# A nanobody against a tryptophan repeat gene family protein

The starting design is a nanobody modelled against a largely helical surface of its target, a tryptophan repeat gene family protein. All structures and binding outcomes here are computed, not measured.

Target sequence: MNKNEIIINELINSKLNNWNEISSQDLSEEFMDKYQDILDWKYISVYQNLSESFSEKYQDKLNWKIICKFQELPESFVNKYKNELNLFTK

Starting design: QVQLQESGGGLVQPGGSLRLSCAASGSGVSRSILGWYRQAPGKQRELVAAISSRSDAVYADSVKGRFTISRDNAKNTVYLQMNSLKPEDTAVYYCTAHVKSESVFYWGQGTQVTVSS

Backbone model:
């Protein structure tokens, strides 16, 4: 059982879910997908390791200013969003 | 593999200031996100501030403009300067470290901050 699964199981079993703290823990993308409407996406933008596909799917929930400050993103991913946004930011 | 030791908590009057310190040790600390959480009696633990390895910071709205997080990577220490303290800032404050390469979130034991006249 990986650390993420252990953390998720403990929080679910406690039934006293702190969704803000849960959003800062290391979560699987399946977990974030399932609970997308109650997780705090500011905390996700700070703490979670995000794949390119997940970031594209949830681009409207993610805080891109925070993403630039806290995430280690592949150069291809940054260029895709940075260039498009920079070119059309008016 | 990361140990965190907070210091600097105490009793302070409203409007006063405190500076919390947290000494971190262990592998990966310099690349980690460091931060402060707090838990008031009867409330859930909440993020106060986080700081990236490049010293970019984020703050909870309730503390923005009053609290300042900083880090000294040479000493592996994170600080929280708390100004204009209010009774609602009363809580146990926890130092945190998040090492993304290990997907591990570390917690200190906490330090009590009490804001009371």
């Amino acid at each position: 059982m990986n650390k993420n699964e252990i953390i998720i199981n403990e929080l679910i079993n406690s039934k006293l879910n702190n969704w803000n703290e849960i959003s800062s823990q290391d979560l699987s993308e399946e977990f974030m997908d399932k609970y997308q409407d109650i997780l705090d996406w500011k905390y996700i933008s700070v703490y979670q390791n995000l794949s390119e596909s997940f970031s594209e799917k949830y681009q409207d929930k993610l805080n891109w200013k925070i993403i630039c400050k806290f995430q280690e993103l592949p150069e291809s991913f940054v260029n895709k969003y940075k260039n498009e946004l920079n070119l059309f930011t008016k | 593999q990361v140990q965190l030791q907070e210091s600097g908590g105490g009793l302070v009057q409203p409007g006063g200031s405190l500076r919390l310190s947290c000494a971190a040790s262990g592998s990966g600390v310099s690349r980690s996100i460091l931060g402060w959480y707090r838990q008031a009696p009867g409330k859930q633990r909440e993020l106060v501030a986080a700081i990236s390895s490049r010293s970019d910071a984020v703050y909870a709205d309730s503390v923005k403009g009053r609290f300042t997080i900083s880090r000294d990577n040479a000493k592996n220490t994170v600080y929280l300067q708390m100004n204009s303290l209010k009774p609602e800032d009363t809580a146990v404050y926890y130092c945190t470290a998040h090492v993304k390469s290990e997907s591990v979130f570390y917690w200190g034991q906490g330090t009590q901050v009490t804001v009371s006249s």

Numbering runs sequentially along each chain, without an antibody scheme. At the centre, binder I33, in CDR1, rests on target V46, Y47 and F70. CDR2 gathers around target F70 and CDR3 around target Y47, while the framework reaches target N17, N18, E21, S24 and Y43. Every change is made in the binder.

## 1. Positions 50, 52 and 100

The changes are A to Y at position 50, S to I at 52 and K to S at 100. Binder A50 and S52 touch target F70; binder K100 lies against target Y47 and hydrogen-bonds to V46, N49, F70 and Q71. Here the changes sharply lower predicted binding. No reliable pose emerges, though serine may be too short to cover target Y47.

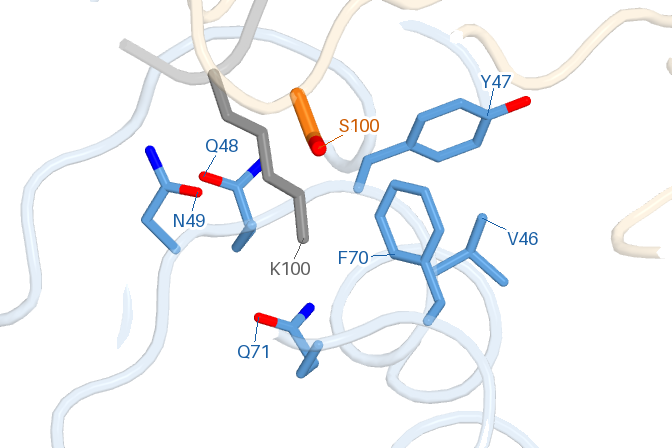
K to S at position 100 near target V46, Y47 and F70, with the old side chain gray, the new orange and target residues blue. Dashes in these pictures mark polar contacts in a single prediction; the text goes by what most predictions agree on, which may be fewer bonds.

## 2. Positions 33, 57 and 58

This variant makes I to F at position 33, A to L at 57 and V to I at 58. All three original residues meet target F70, the alanine only faintly. When these changes enter the starting design, modelled binding declines steeply. The pose is uncertain; crowding around target F70 is one possibility.

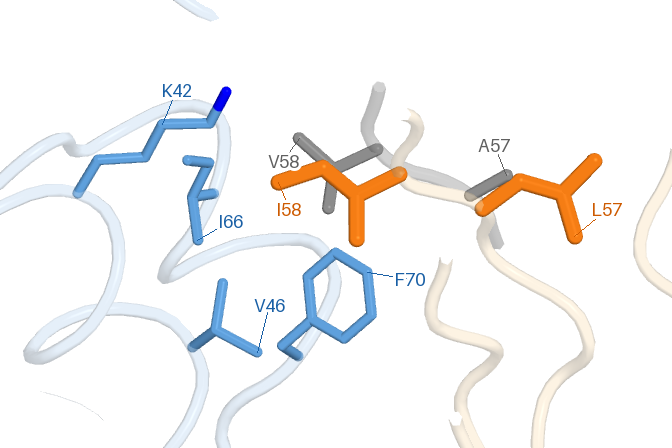
V to I at position 58 and A to L at 57, near target I66 and F70.

## 3. Positions 50, 98 and 105

A to V at position 50 alters a contact with target F70, while H to V at 98 and F to S at 105 replace rings lying on target Y47. Under these changes, predicted affinity moves downward. Lost ring packing could be responsible, but no dependable pose confirms it.

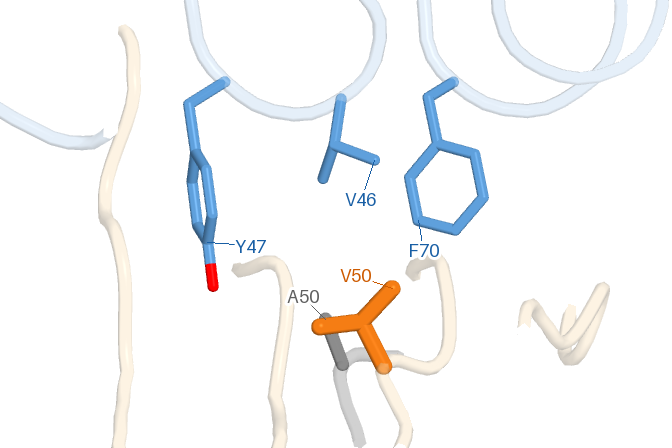
A to V at position 50, near target V46, Y47 and F70.

## 4. Positions 33, 52 and 100

I to V at position 33, S to Y at 52 and K to L at 100 all replace neighbours of target F70. The computed effect on binding is strongly unfavorable. The binder cannot be placed reliably, so the cause remains open.

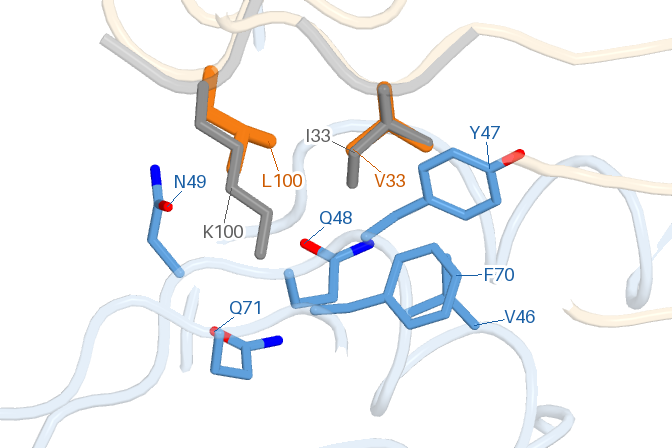
K to L at position 100 and I to V at 33, overlaid on the earlier pose near target Y47 and F70.

## 5. Positions 50 and 58

A to W at position 50 and V to L at 58 enlarge two residues touching target F70. Bearing both, the binder is predicted to bind less strongly. Its placement is unresolved, but tryptophan may need more room than the alanine site offers.

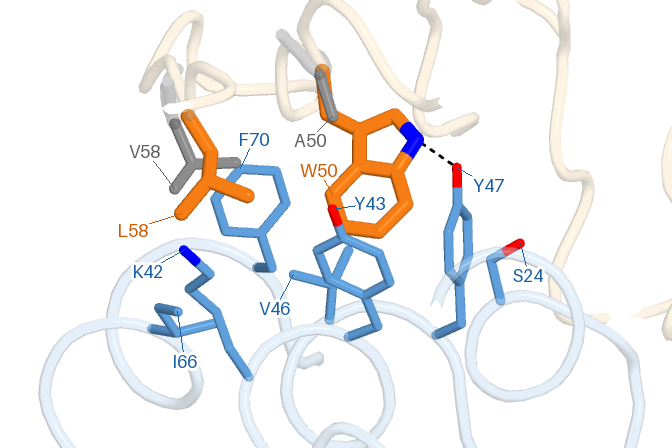
A to W at position 50 and V to L at 58, near target Y43, Y47 and F70.

## 6. Positions 58, 100 and 105

V to L at position 58 alters a contact with target F70; K to F at 100 and F to H at 105 alter contacts with target Y47. The variant is expected to gain affinity and becomes the best design so far.

Binder L58 reaches target I66 as well as F70, binder F100 lies against target Y47 and Q71, and binder H105 stays on target Y47. Binder R54 and H98 gain hydrogen bonds to the target backbone, while binder Y37 and Y59 lose their bonds to target S24 and K42. Broader nonpolar packing may outweigh the lysine's lost hydrogen bonds, although no change is isolated.

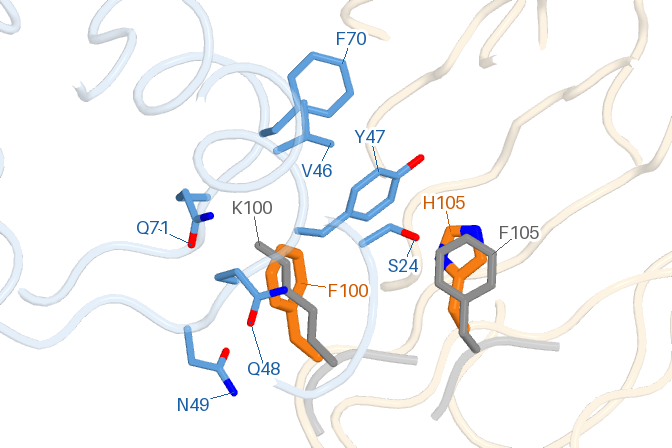
K to F at position 100 and F to H at 105, near target Y47 and Q71.

## 7. Positions 54, 100 and 105

The changes are R to K at position 54, F to Y at 100 and H to W at 105. The arginine bonds to the backbone of target C68, K69 and Q71, and both rings touch target Y47. Here the changes greatly lower predicted binding. No trustworthy pose explains why, though even similar side chains differ in bonding geometry.

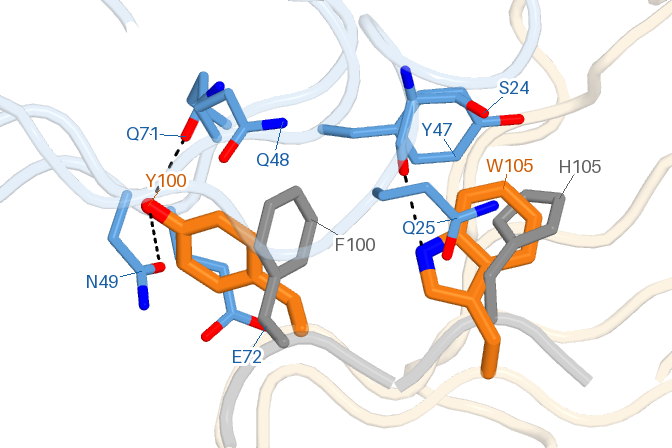
F to Y at position 100 and H to W at 105, near target S24, Y47 and Q71.

## 8. Positions 103 and 104

S to R at position 103 accompanies V to R at 104. The serine touches target D26 and hydrogen-bonds to N49; the valine has no lasting partner. When both arginines are introduced, modelled binding improves, and both are carried forward.

Binder R103 forms a salt bridge with target D26 and rests on N49, while binder R104 finds no regular contact. Binder Y37 regains its bond to target S24, and contacts from binder Q44, A50 and L58 are lost. Charge pairing is the likeliest benefit, but the two changes are not separated.

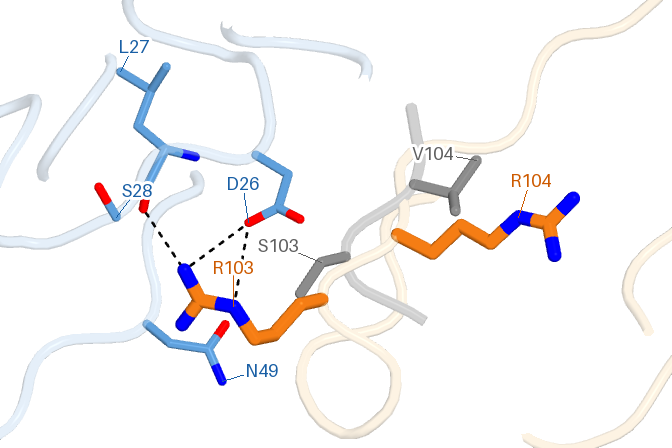
S to R at position 103 and V to R at 104, with target D26 and N49.

## 9. Positions 33 and 100

I to V at position 33 shortens a residue touching target V46, Y47 and F70; F to V at 100 replaces the ring on target Y47 and Q71. Under these changes, predicted affinity moves far downward. Binder V33 retains only target F70, and binder V100 has no persistent contact. Valine apparently lacks the reach for this surface.

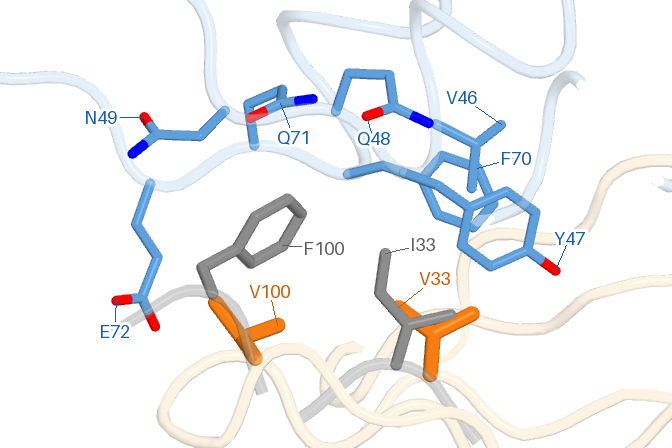
I to V at position 33 and F to V at 100, near target Y47, F70 and Q71.

## 10. Positions 98 and 103

H to F at position 98 replaces a residue bonded to the backbone of target Y47, and R to S at 103 replaces the partner of target D26. The computed effect on binding is strongly unfavorable. Binder F98 still touches target Y47 but cannot make the hydrogen bond, and binder S103 only grazes target D26 and N49. Packing alone seems a poor substitute for these polar links.

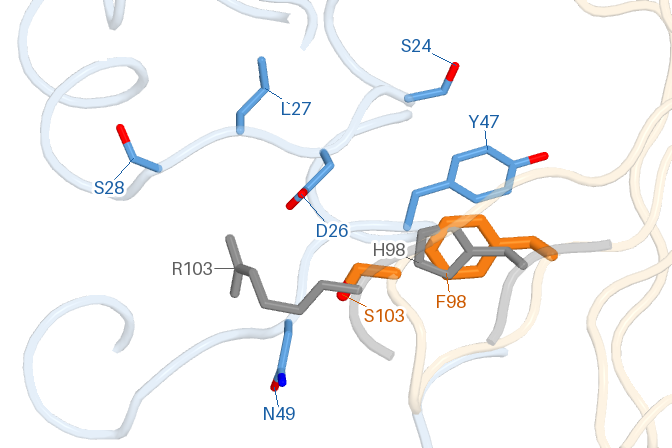
R to S at position 103 and H to F at 98, near target D26 and Y47.

## 11. Positions 50, 52 and 103

A to W at position 50 and S to D at 52, both beside target F70, accompany R to V at 103, opposite target D26. The serine also bonds to the backbone of target K69. Bearing these changes, the binder is predicted to bind much less strongly. No clear pose results; crowding and lost polar bonds are both plausible.

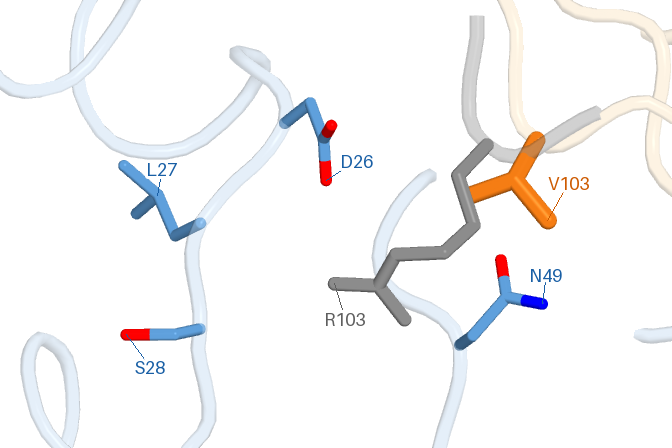
R to V at position 103, overlaid on the earlier pose near target D26 and N49.

## 12. Positions 54 and 57

The changes are R to Q at position 54 and A to S at 57. The arginine bonds to the backbone of target C68 and K69, and the alanine brushes target F70. The variant is expected to lose affinity. Binder Q54 holds no stable contact, while binder S57 behaves like the alanine. Arginine's length and charge probably suit the exposed carbonyls at this helix end.

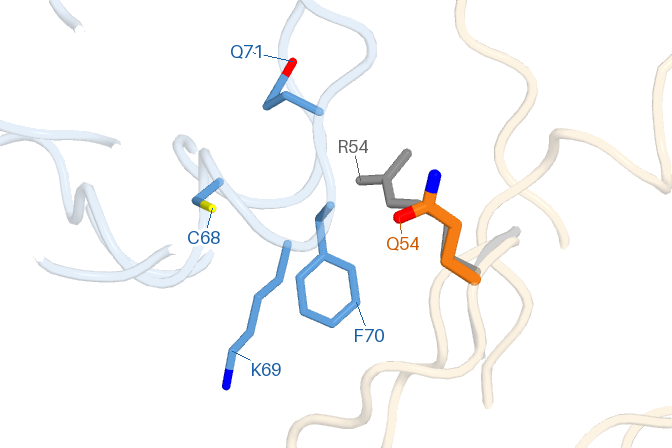
R to Q at position 54, near target C68 and K69.

## 13. Positions 51, 58 and 98

This variant makes I to L at position 51, L to I at 58 and H to V at 98. The old residues respectively graze target F70, lie on target K42, Y43 and F70, and bond to target Y47. Here the changes sharply lower predicted binding. The pose is unresolved, though valine cannot supply histidine's side-chain hydrogen bond.

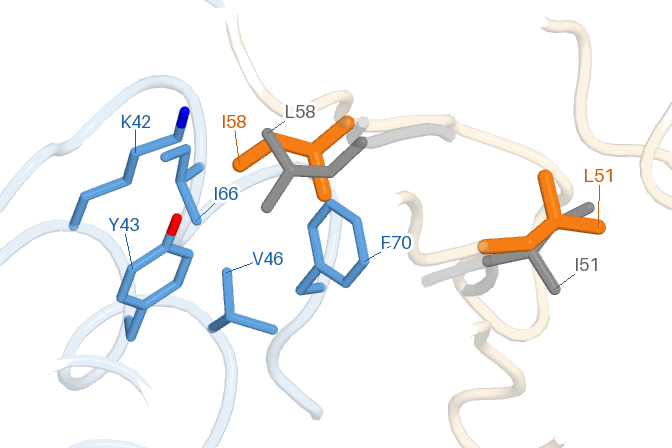
L to I at position 58 and I to L at 51, near target K42, Y43 and F70.

## 14. Positions 56, 57 and 103

D to L at position 56, A to L at 57 and R to K at 103 replace neighbours of target K69, F70 and D26, respectively. When they enter the best design so far, modelled binding declines steeply. Keeping a positive charge at 103 is not enough in this combination, and no reliable pose shows why.

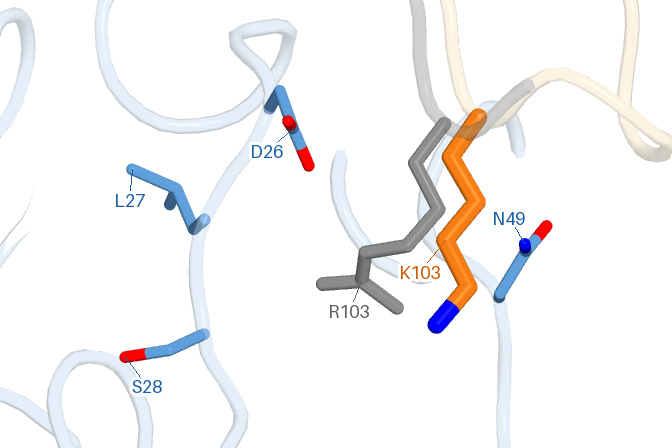
R to K at position 103, near target D26 and N49.

## 15. Positions 30, 31 and 56

The changes are S to H at position 30, R to L at 31 and D to Y at 56. The serine has no regular partner, the arginine skims target E72, and the aspartate touches target K69. Under these changes, predicted affinity moves upward, and all three are kept.

Binder H30 hydrogen-bonds to target E72, as binder S32 and S53 now do. Binder Y56 lies against target K69, and binder L31 makes no lasting contact. In the framework, Q44 regains its hydrogen bond and Y37 loses its own. Surrounding the glutamate with donors may explain the gain, as may the ring against the lysine.

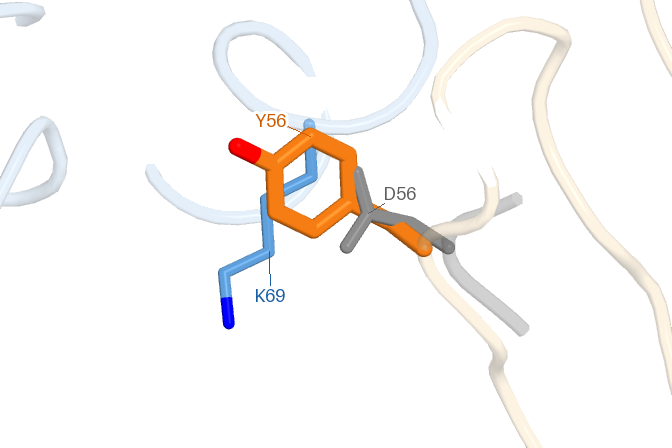
D to Y at position 56, beside target K69.

## 16. Positions 52, 54 and 103

S to R at position 52 and R to Y at 54 replace residues bonded to the backbone of target K69. R to F at 103 replaces the partner of target D26, now also bonded to the backbone of target L27. The computed effect on binding is strongly unfavorable. Lost polar anchors are a plausible cause, but the pose is undetermined.

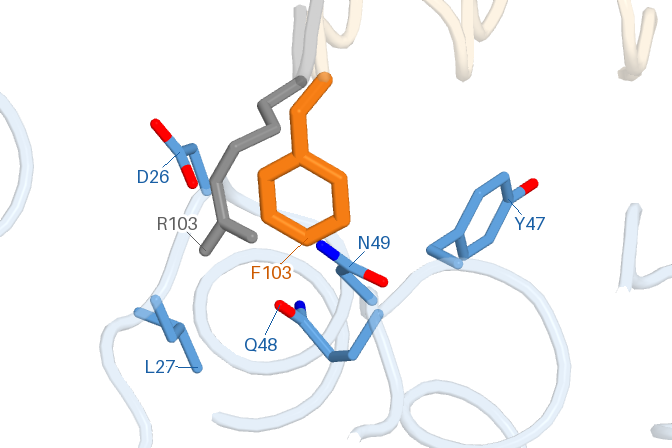
R to F at position 103, near target D26, L27 and N49.

## 17. Positions 52, 56 and 103

S to G at position 52 and Y to N at 56 alter contacts with target K69, and R to L at 103 alters the contact with target D26. Bearing these changes, the binder is predicted to bind far less strongly. Leucine cannot form the salt bridge, though without a dependable pose its share of the loss is unknown.

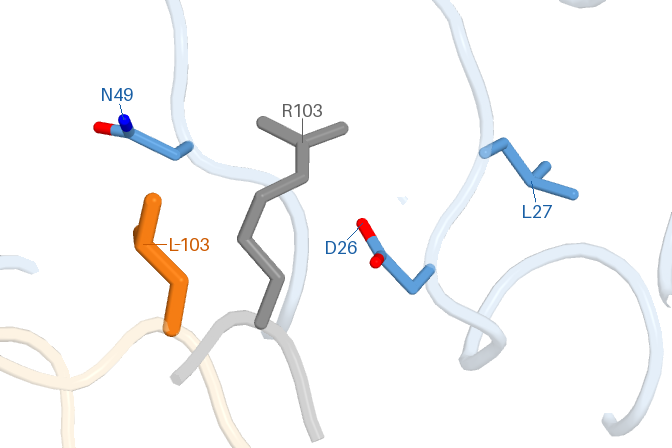
R to L at position 103, near target D26, L27 and N49.

## 18. Positions 33 and 53

I to L at position 33 reshapes the residue on target V46, Y47 and F70, and S to R at 53 replaces a hydrogen-bond partner of target E72. The variant is expected to lose much affinity.

Binder R53 forms a salt bridge with target E72, but binder H30 loses its bond there, and binder L33 misses target V46. Binder L47 and R54 also lose hydrogen bonds. The new charge pair apparently fails to repay these disturbances.

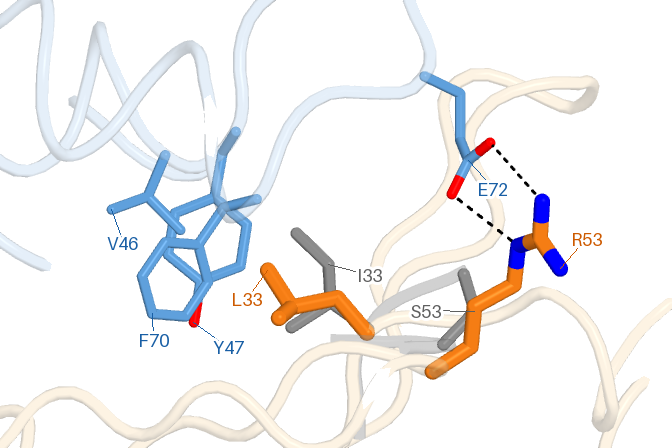
I to L at position 33 and S to R at 53, near target V46, F70 and E72.

## 19. Positions 100 and 103

F to L at position 100 replaces the ring on target Y47, Q71 and E72, and R to F at 103 replaces the partner of target D26. Here the changes greatly lower predicted binding. No reliable pose is found; losing both the flat contact and the charge pair is a likely cause.

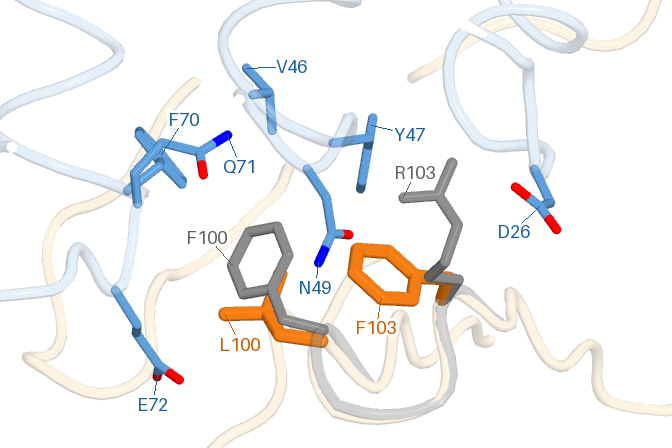
F to L at position 100 and R to F at 103, overlaid on the earlier pose near target D26, Y47 and Q71.

## The resulting design

Variant 15, which also carries the changes of variants 6 and 8, is the best overall. Its predicted binding is far better than that of the start, and its interface is modelled with moderate confidence.

Final design: QVQLQESGGGLVQPGGSLRLSCAASGSGVHLSILGWYRQAPGKQRELVAAISSRSYALYADSVKGRFTISRDNAKNTVYLQMNSLKPEDTAVYYCTAHVFSERRHYWGQGTQVTVSS

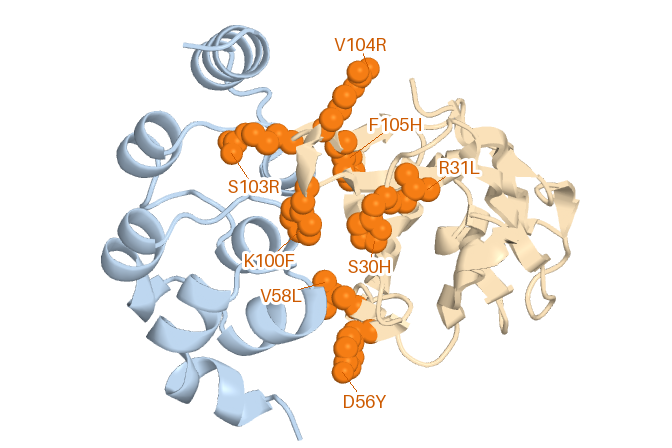
The final complex, with the target pale blue, the binder pale orange and side chains that differ from the start as orange spheres.

## What this target wants

The predictions favor close packing over target Y47 and F70, supplied by binder I33, L58 and F100, with a histidine at 98 that both packs and hydrogen-bonds. Around this core they favor polar anchors: arginine at 103 for target D26, S52 and R54 of the binder for the backbone around target K69, and compact donors at 30, 32 and 53 for target E72. Binder Y56 and H105 belong to favored combinations, though their separate worth is untested.

The predictions disfavor variants that shrink or reshape binder I33 and F100, enlarge binder A50, or replace binder S52, R54, H98 or R103. Because every variant combines changes, these preferences are firmer for the combinations than for any single residue.